Engineer: The target is the antibiotic biosynthesis monooxygenase from Bacillaceae: MNVYMTTGTFDFLKKIENKYPGEMVMMVNQNGALLLHETAGKTVFSAPRRYEAIEAIGEIPNEGFAIMNNIPVTEEGRPLFEHQMKGKGVVLKNVSGLIALRVLRPLTSNTYIIMSVWENETDYEKWQSSPANFLADHQNTISSGQQKIFESAPYTSEYMITE

The starting nanobody, numbered sequentially along the chain, is: QVQLQESGGGLVQAGGSLRLSCAASGRLDDLIAVAWFRQTPGKEREFVAAILEEDGILLYADSVKGRLTISRGNAKNTVSLQMNVLKPDDTAVYYCAAFIIEDDTLEEYWGQGTQVTVSS

Computed backbone of the complex, before any changes:
């Protein structure tokens, strides 16, 4: 499954979304808007960020709280990183409040995205403070490998999913 | 039901060593991990180290890397935490925890804890 993303103003992206009803997900935060398109087909965006979903759990809703963990990975680190991510889906699908998960392999960049979608921000915060959080923490995965996996420091973006 | 019992805590001087042990009993069929946590008064429990059941991968908090070593014990269903070069900041109640999937839910089981006190 291909995943395409583009950023812009809410009003501009809303016009695009309206052309493809039911196909896209609108996400907003303090920095702007992002439109996400999951499809087996071609992108309709003029300058998309391009990904392949190597893990997918649940359906992305029209409303919710989304977290994107952005993880720049070295070329030599990709096989180990993807192997270690494979088990985290099993843990996360059993976590209360999680609606959807995506592990996104970049097709044109070095930055993987682990996207999780929660019923609300409070459920995400409960998971972050949960004793079980270490089972899915990407920092612990990298430390256990003791190899240079990161190209640069990971970073997190938060979004509200809106119609 | 799962029960966990910690042992091996005590008083030790800074730079010293202790070994903690955790014995697990009960139904462990879908065990995901066994972990050590620690807690000081007035603070939340903090992750220390874990063994993942499926592949035996060892995980450590950054604060304890190189000083603490988690391993399987000699007896079945036991896990040990070897603690070396102990610092006063390591003073805490140490808890063993088991994480198990039961009925499609991730469940946590906890021991009663063992006190470790590191004096200067």
């Amino acid at each position: 499954m291909n995943v395409y993303m583009t950023t812009g103003t809410f009003d501009f992206l809303k016009k695009i979304e309206n052309k493809y009803p039911g196909e896209m997900v609108m996400m907003v935060n303090q920095n702007g808007a992002l439109l996400l398109h999951e499809t087996a087909g071609k992108t309709v965006f003029s300058a998309p960020r391009r990904y392949e979903a190597i893990e997918a759990i649940g359906e992305i809703p029209n409303e919710g709280f989304a977290i994107m963990n952005n993880i720049p990975v070295t070329e030599e680190g990709r096989p180990l990183f993807e192997h270690q991510m494979k088990g985290k889906g099993v843990v996360l699908k059993n976590v209360s409040g999680l609606i959807a998960l995506r592990v996104l392999r970049p097709l044109t960049s070095n930055t993987y995205i682990i996207m999780s979608v929660w019923e609300n921000e409070t459920d995400y915060e409960k998971w972050q403070s949960s004793p079980a959080n270490f089972l899915a923490d990407h920092q612990n995965t990298i430390s256990s490998g003791q190899q240079k996996i990161f190209e640069s420091a990971p970073y997190t973006s938060e979004y509200m999913i809106t119609e | 039901q799962v029960q966990l019992q910690e042992s091996g805590g005590g008083l030790v001087q800074a730079g010293g060593s202790l070994r903690l042990s955790c014995a697990a009993s009960g139904r462990l069929d879908d065990l995901i991990a066994v972990a050590w946590f620690r807690q000081t008064p007035g603070k939340e429990r903090e992750f220390v180290a874990a063994i993942l059941e499926e592949d035996g991968i060892l995980l450590y908090a950054d604060s304890v890397k190189g000083r603490l070593t988690i391993s399987r014990g000699n007896a079945k269903n036991t896990v040990s935490l070897q603690m070396n070069v102990l610092k006063p900041d390591d003073t805490a109640v140490y808890y063993c925890a088991a994480f198990i999937i039961e009925d499609d839910t991730l469940e946590e089981y906890w021991g009663q804890g063992t006190q470790v006190t590191v004096s200067s």

Analyst: All structures and binding effects here are computed estimates, untested by experiment.

Engineer: Is T105K, in CDR3, likely to make the binder stickier toward the target?

Analyst: No, likely unchanged. The binder's Thr105 only grazes the target's Asn94, and lysine does the same. The added length and charge apparently find no partner, so the starting design remains the reference.

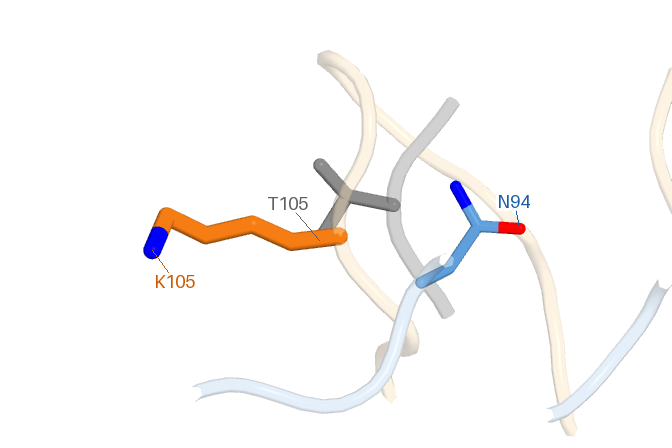
T105K beside the target's Asn94, with the old side chain gray, the new one orange and target residues blue. In every panel, a dashed line is a polar contact in that particular model; the text counts only contacts that most of the models share.

Engineer: Could A35I, in CDR1, weaken the interaction?

Analyst: Yes, it likely weakens it severely. Ala35 rests against the target's Phe134, and with isoleucine there is no reliable model of the complex. The larger, branched side chain probably takes space that the aromatic ring needs. Alanine stays.

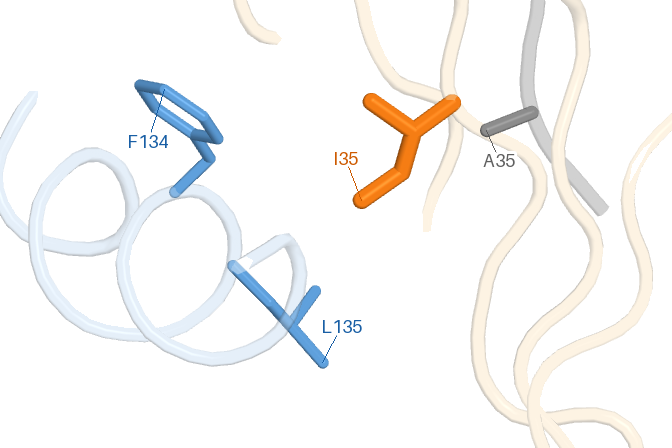
A35I with the target's Phe134 and Leu135.

Engineer: Does the A33V variant, also in CDR1, bind more tightly than the reference?

Analyst: Yes, more tightly in the prediction, and it becomes the reference. Ala33 lies against the target's Phe134, whereas valine meets Val91 and the pose shifts. The binder's Ile32 moves from Leu135 to Val91, its Phe47 gains Thr141, its Leu52 gains Gly87, and its Ala35 loses Phe134. A slightly larger nonpolar group seems to suit the helical surface at Val91, though the benefit may come from the whole rearrangement.

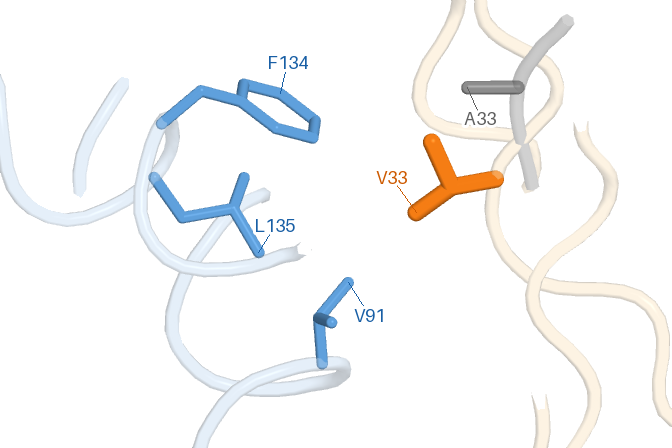
A33V with the target's Val91, Phe134 and Leu135.

Engineer: Does L52F, in CDR2, bring about stronger binding?

Analyst: No, predicted binding weakens, so leucine stays. Leu52 sits against the target's Gly87 and Lys88, and phenylalanine keeps both while reaching Leu135. But the binder's Val33 returns from Val91 to Phe134, its Ala35 regains Phe134, its Phe47 trades Thr141 for Asn140, and its Asp62 loses a backbone hydrogen bond with Asn140. The ring seems to undo part of the previous shift.

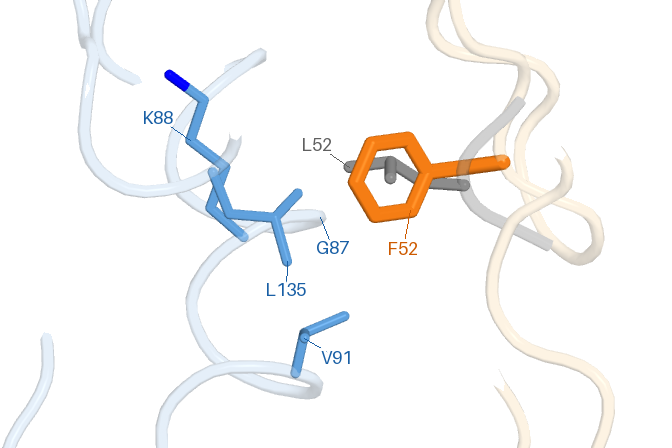
L52F with the target's Gly87, Lys88, Val91 and Leu135.

Engineer: Is V33Y better, worse or the same for binding?

Analyst: Much worse, by prediction. Val33 fits against the target's Val91, but the tyrosine design has no dependable placement. Since valine improves on alanine, this CDR1 site probably has room for a little extra bulk, though not for a whole ring. Valine stays.

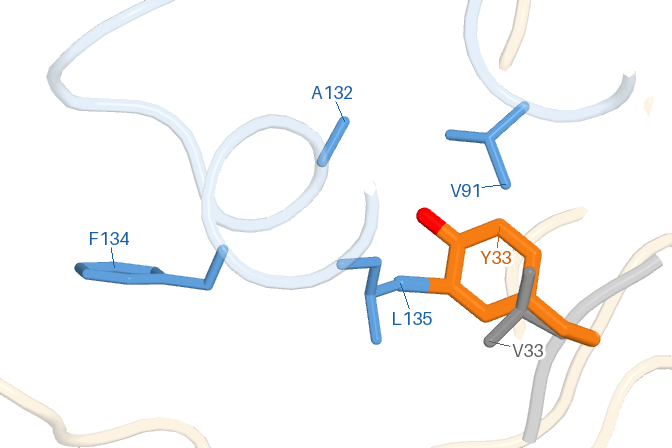
V33Y with the target's Val91, Ala132, Phe134 and Leu135.

Engineer: Would A50L, in CDR2, hurt the binder's grip?

Analyst: Yes, it is expected to weaken binding sharply. Ala50 touches the target's Phe134, and leucine leaves the binding arrangement uncertain. As at binder position 35, a small side chain probably leaves a hollow for that ring, which a larger one would fill. The reference is unchanged.

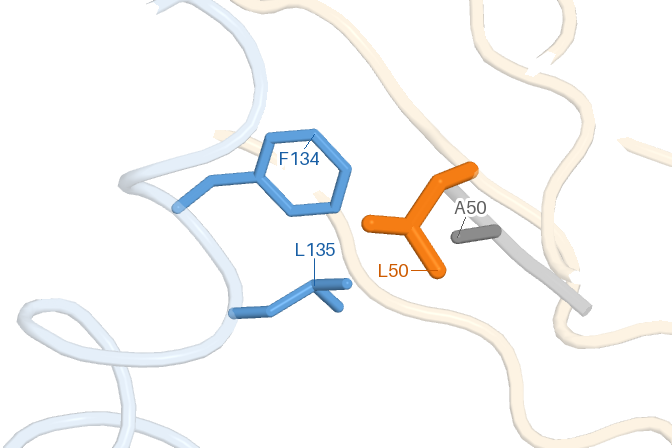
A50L with the target's Phe134 and Leu135.

Engineer: Is T105V likely to make the binder stickier?

Analyst: No, likely about the same, so threonine stays. Valine keeps the faint contact with the target's Asn94 and brushes Ser96, while the binder's Glu54 settles against Val90. Replacing a hydroxyl with a methyl seems to matter little at this edge of the interface.

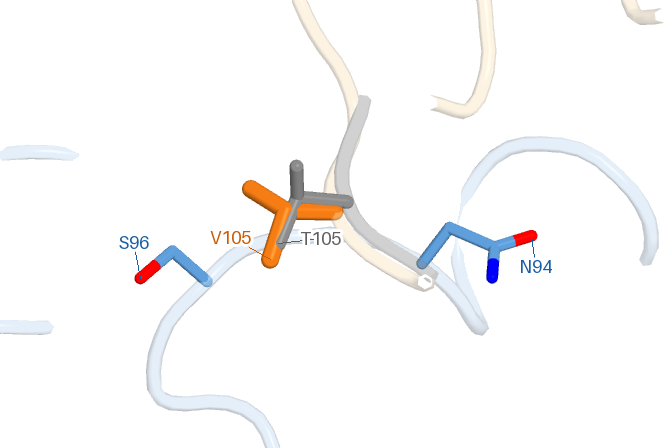
T105V with the target's Asn94 and Ser96.

Engineer: Could D104K, next door in CDR3, weaken the interaction?

Analyst: Yes, it likely weakens it greatly. Asp104 makes a backbone hydrogen bond to the target's Asn94, and the lysine design cannot be placed with confidence. That bond alone doesn't explain why the side chain matters. Reversing the charge may disturb the loop's shape or its electrostatic fit, and aspartate is retained.

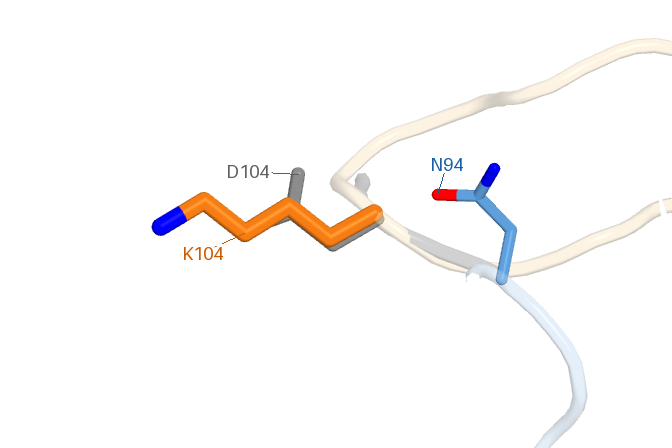
D104K with the target's Asn94.

Engineer: Does the L59A variant, in CDR2, bind more tightly?

Analyst: No, far less tightly in the prediction. Leu59 spans the target's Lys88, Phe134 and Thr141, and alanine yields no trustworthy complex. A lone methyl is probably too short to connect those separate stretches of the target, so leucine stays.

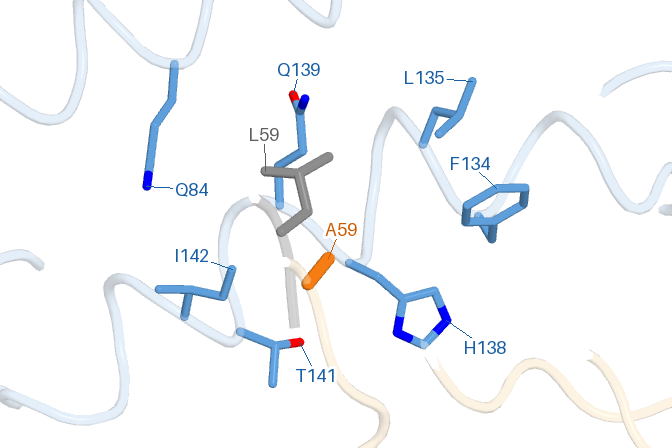
L59A with nearby target residues, including Gln84, Phe134, Leu135 and Thr141.

Engineer: Does F99Y, in CDR3, bring about stronger binding?

Analyst: Yes, stronger binding is predicted, and this design becomes the reference. Phe99 lies against the target's Pro131, Ala132 and Phe134. Tyrosine keeps only Ala132, while the binder's Glu54 gains Val90. The hydroxyl may favor a different seating of the ring, but no new hydrogen bond appears, and the contacts don't clearly explain the gain.

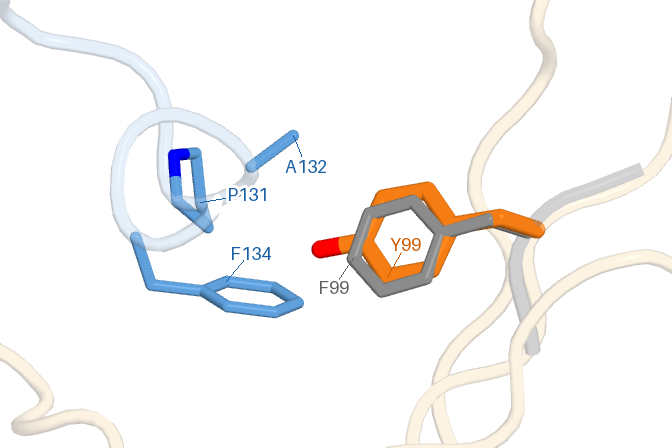
F99Y with the target's Pro131, Ala132 and Phe134.

Engineer: With Tyr99 in place, is L59A better, worse or the same?

Analyst: Far worse again, by prediction. Leu59 still bridges the target's Lys88, Phe134 and Thr141, and shortening it again leaves no convincing pose. The CDR3 swap apparently cannot make up for that lost packing, so the reference stands.

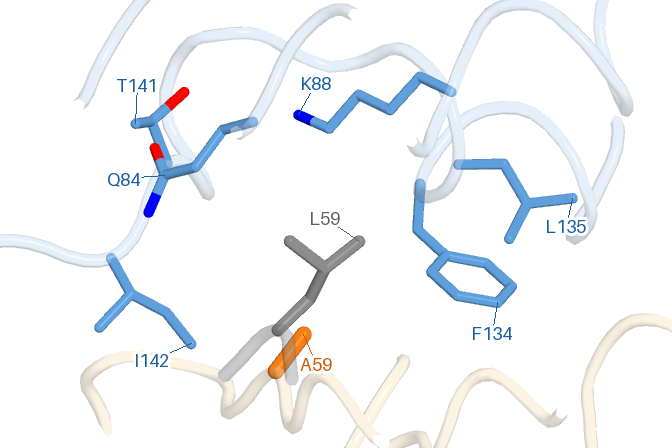
L59A with nearby target residues, including Lys88, Phe134 and Thr141.

Engineer: Would I32A, in CDR1, hurt the grip?

Analyst: No, it is predicted to improve it, making this the reference. Ile32 presses against the target's Val91, whereas alanine only skims it. Less contact doesn't itself explain the gain. With the binder's Val33 already on Val91, a smaller neighbor may ease crowding.

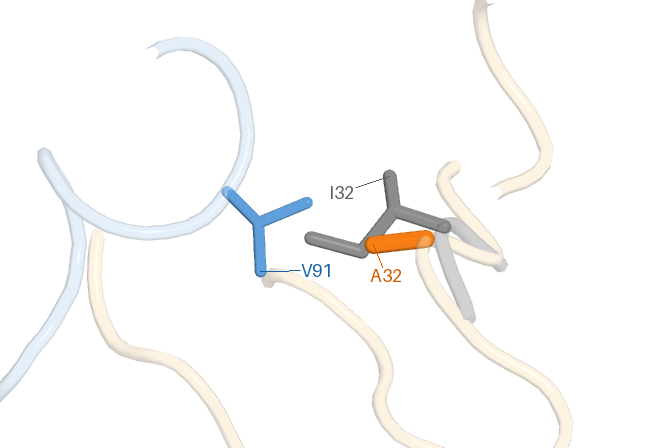
I32A with the target's Val91.

Engineer: Is T105K likely to make this reference stickier?

Analyst: No, likely unchanged once more. Threonine and lysine both make only glancing contact with the target's Asn94. This CDR3 side chain probably remains mostly exposed to solvent, and threonine is kept.

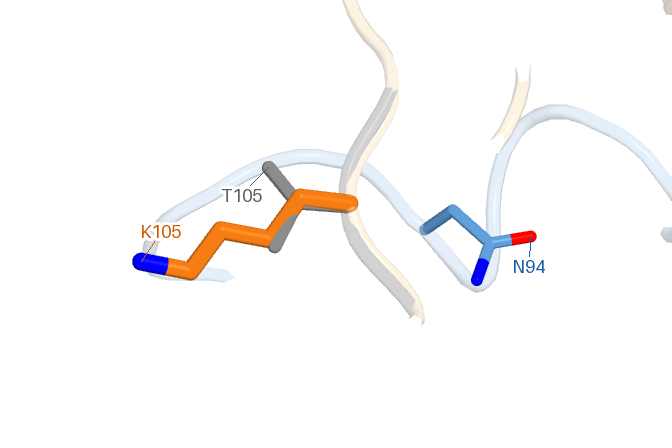
T105K with the target's Asn94.

Engineer: Could A50L weaken the interaction in this background?

Analyst: Yes, it likely weakens it drastically, as before. Ala50 still adjoins the target's Phe134, and leucine again gives no credible complex. The intervening swaps seem to have opened no extra room there, so alanine stays.

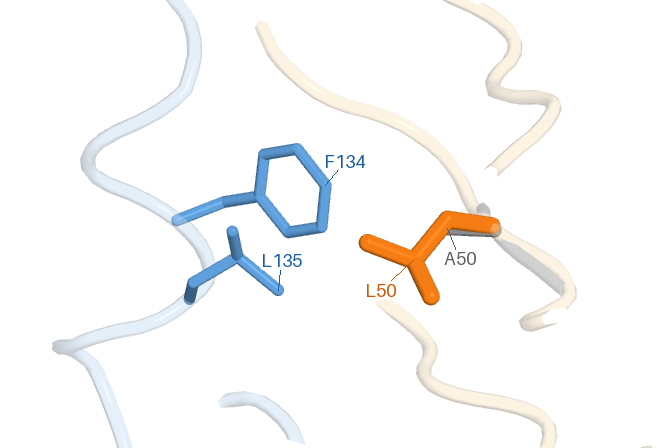
A50L laid onto the earlier design's pose, with the target's Phe134 and Leu135.

Engineer: Does the Y99H variant bind more tightly?

Analyst: No, much less tightly, according to the prediction. Tyr99 rests on the target's Ala132, while histidine leaves the pose unresolved. Phenylalanine and tyrosine both support a modeled complex, suggesting that histidine's smaller, more polar ring covers this nonpolar patch poorly. Tyrosine stays.

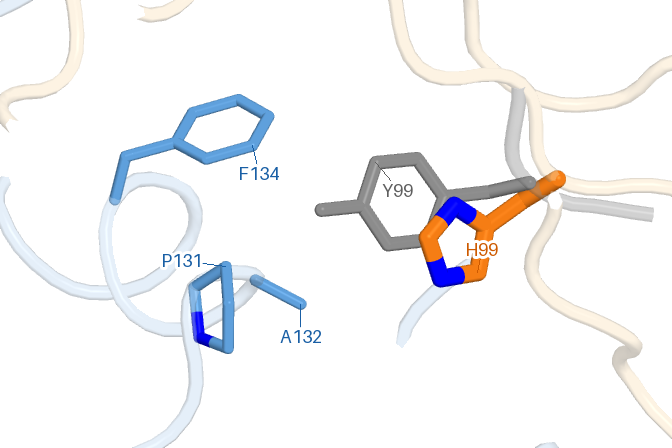
Y99H laid onto the earlier design's pose, with the target's Pro131, Ala132 and Phe134.

Engineer: Does D55S, in CDR2, bring about stronger binding?

Analyst: Yes, the predicted binding is stronger, and this becomes the reference. Asp55 lightly touches the target's Lys86 and Gly87. Serine brushes only Gly87, and the binder's Glu54 eases away from Val90. Aspartate forms no salt bridge with that lysine, so a small neutral group may be easier to accommodate, though the contacts don't settle the cause.

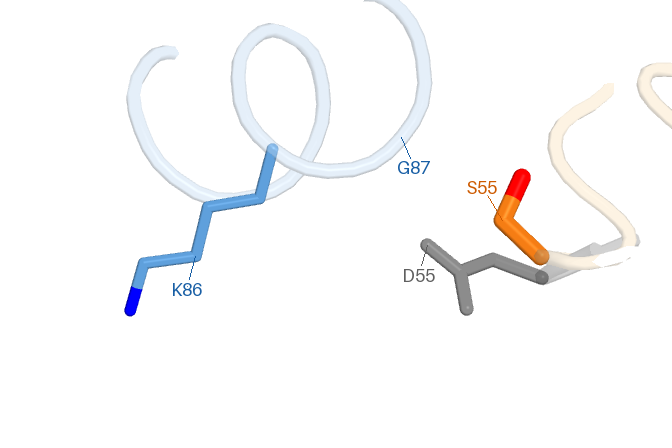
D55S with the target's Lys86 and Gly87.

Engineer: Is E54S, beside it in CDR2, better, worse or the same?

Analyst: Far worse in the prediction, so glutamate stays. Glu54 just grazes the target's Val90, yet the serine design has no reliable pose. So faint a contact cannot explain the loss. Glutamate may support the loop or supply a useful charge.

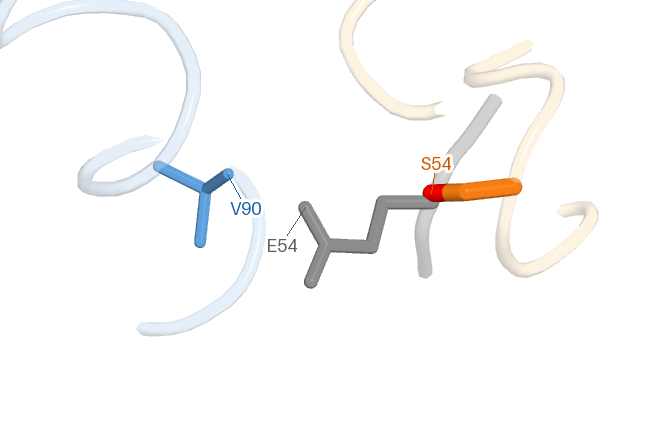
E54S laid onto the earlier design's pose, with the target's Val90.

Engineer: Which design comes out best overall?

Analyst: The one carrying I32A, A33V, D55S and F99Y. It is predicted to bind far better than the starting design, with a confidently modeled interface.

Its sequence is: QVQLQESGGGLVQAGGSLRLSCAASGRLDDLAVVAWFRQTPGKEREFVAAILEESGILLYADSVKGRLTISRGNAKNTVSLQMNVLKPDDTAVYYCAAYIIEDDTLEEYWGQGTQVTVSS

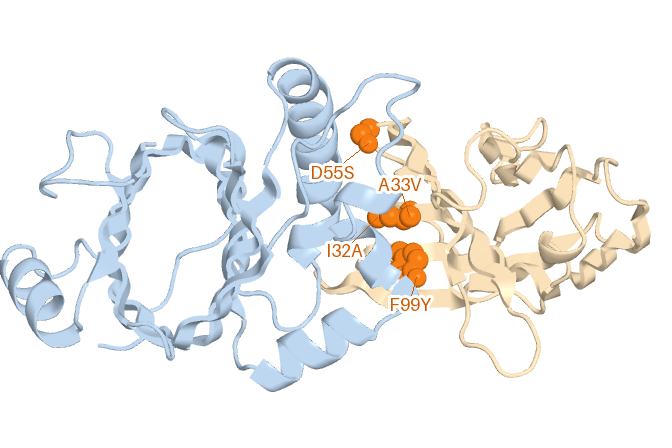
The whole final complex, with the target pale blue, the binder pale orange and side chains that differ from the start as orange spheres.

Engineer: What does this target want from a binder?

Analyst: The predictions favor a nonpolar cradle for the target's Phe134. The binder's Ala35 and Ala50 stay small, framework residues Phe37 and Phe47 supply aromatic walls, and Leu59 reaches across to the target's Lys88 and Thr141. Beside that cradle, the binder's Phe37, Glu108 and Trp110 cover Pro131, and tyrosine is the preferred residue tried at binder position 99, against Ala132.

Along the target's helical surface, modest side chains are favored: Ala32 and Val33 against the target's Val91, Leu52 against its Lys88, and Ser55 near its Gly87. Hydrogen bonds involving the backbone secure the edges, linking the binder's Asp104 and Leu106 to Asn94, and its Tyr60, Asp62 and Lys65 to the target's stretch from Asn140 to Ile142.

On the binder, the predictions argue against extra bulk at 35 and 50, the aromatic rings tried at 33 and 52, alanine at 59 and histidine at 99. Position 105 tolerates lysine or valine without benefit. Glu54 and Asp104 are best kept, even though their modeled contacts reveal little about why their side chains matter.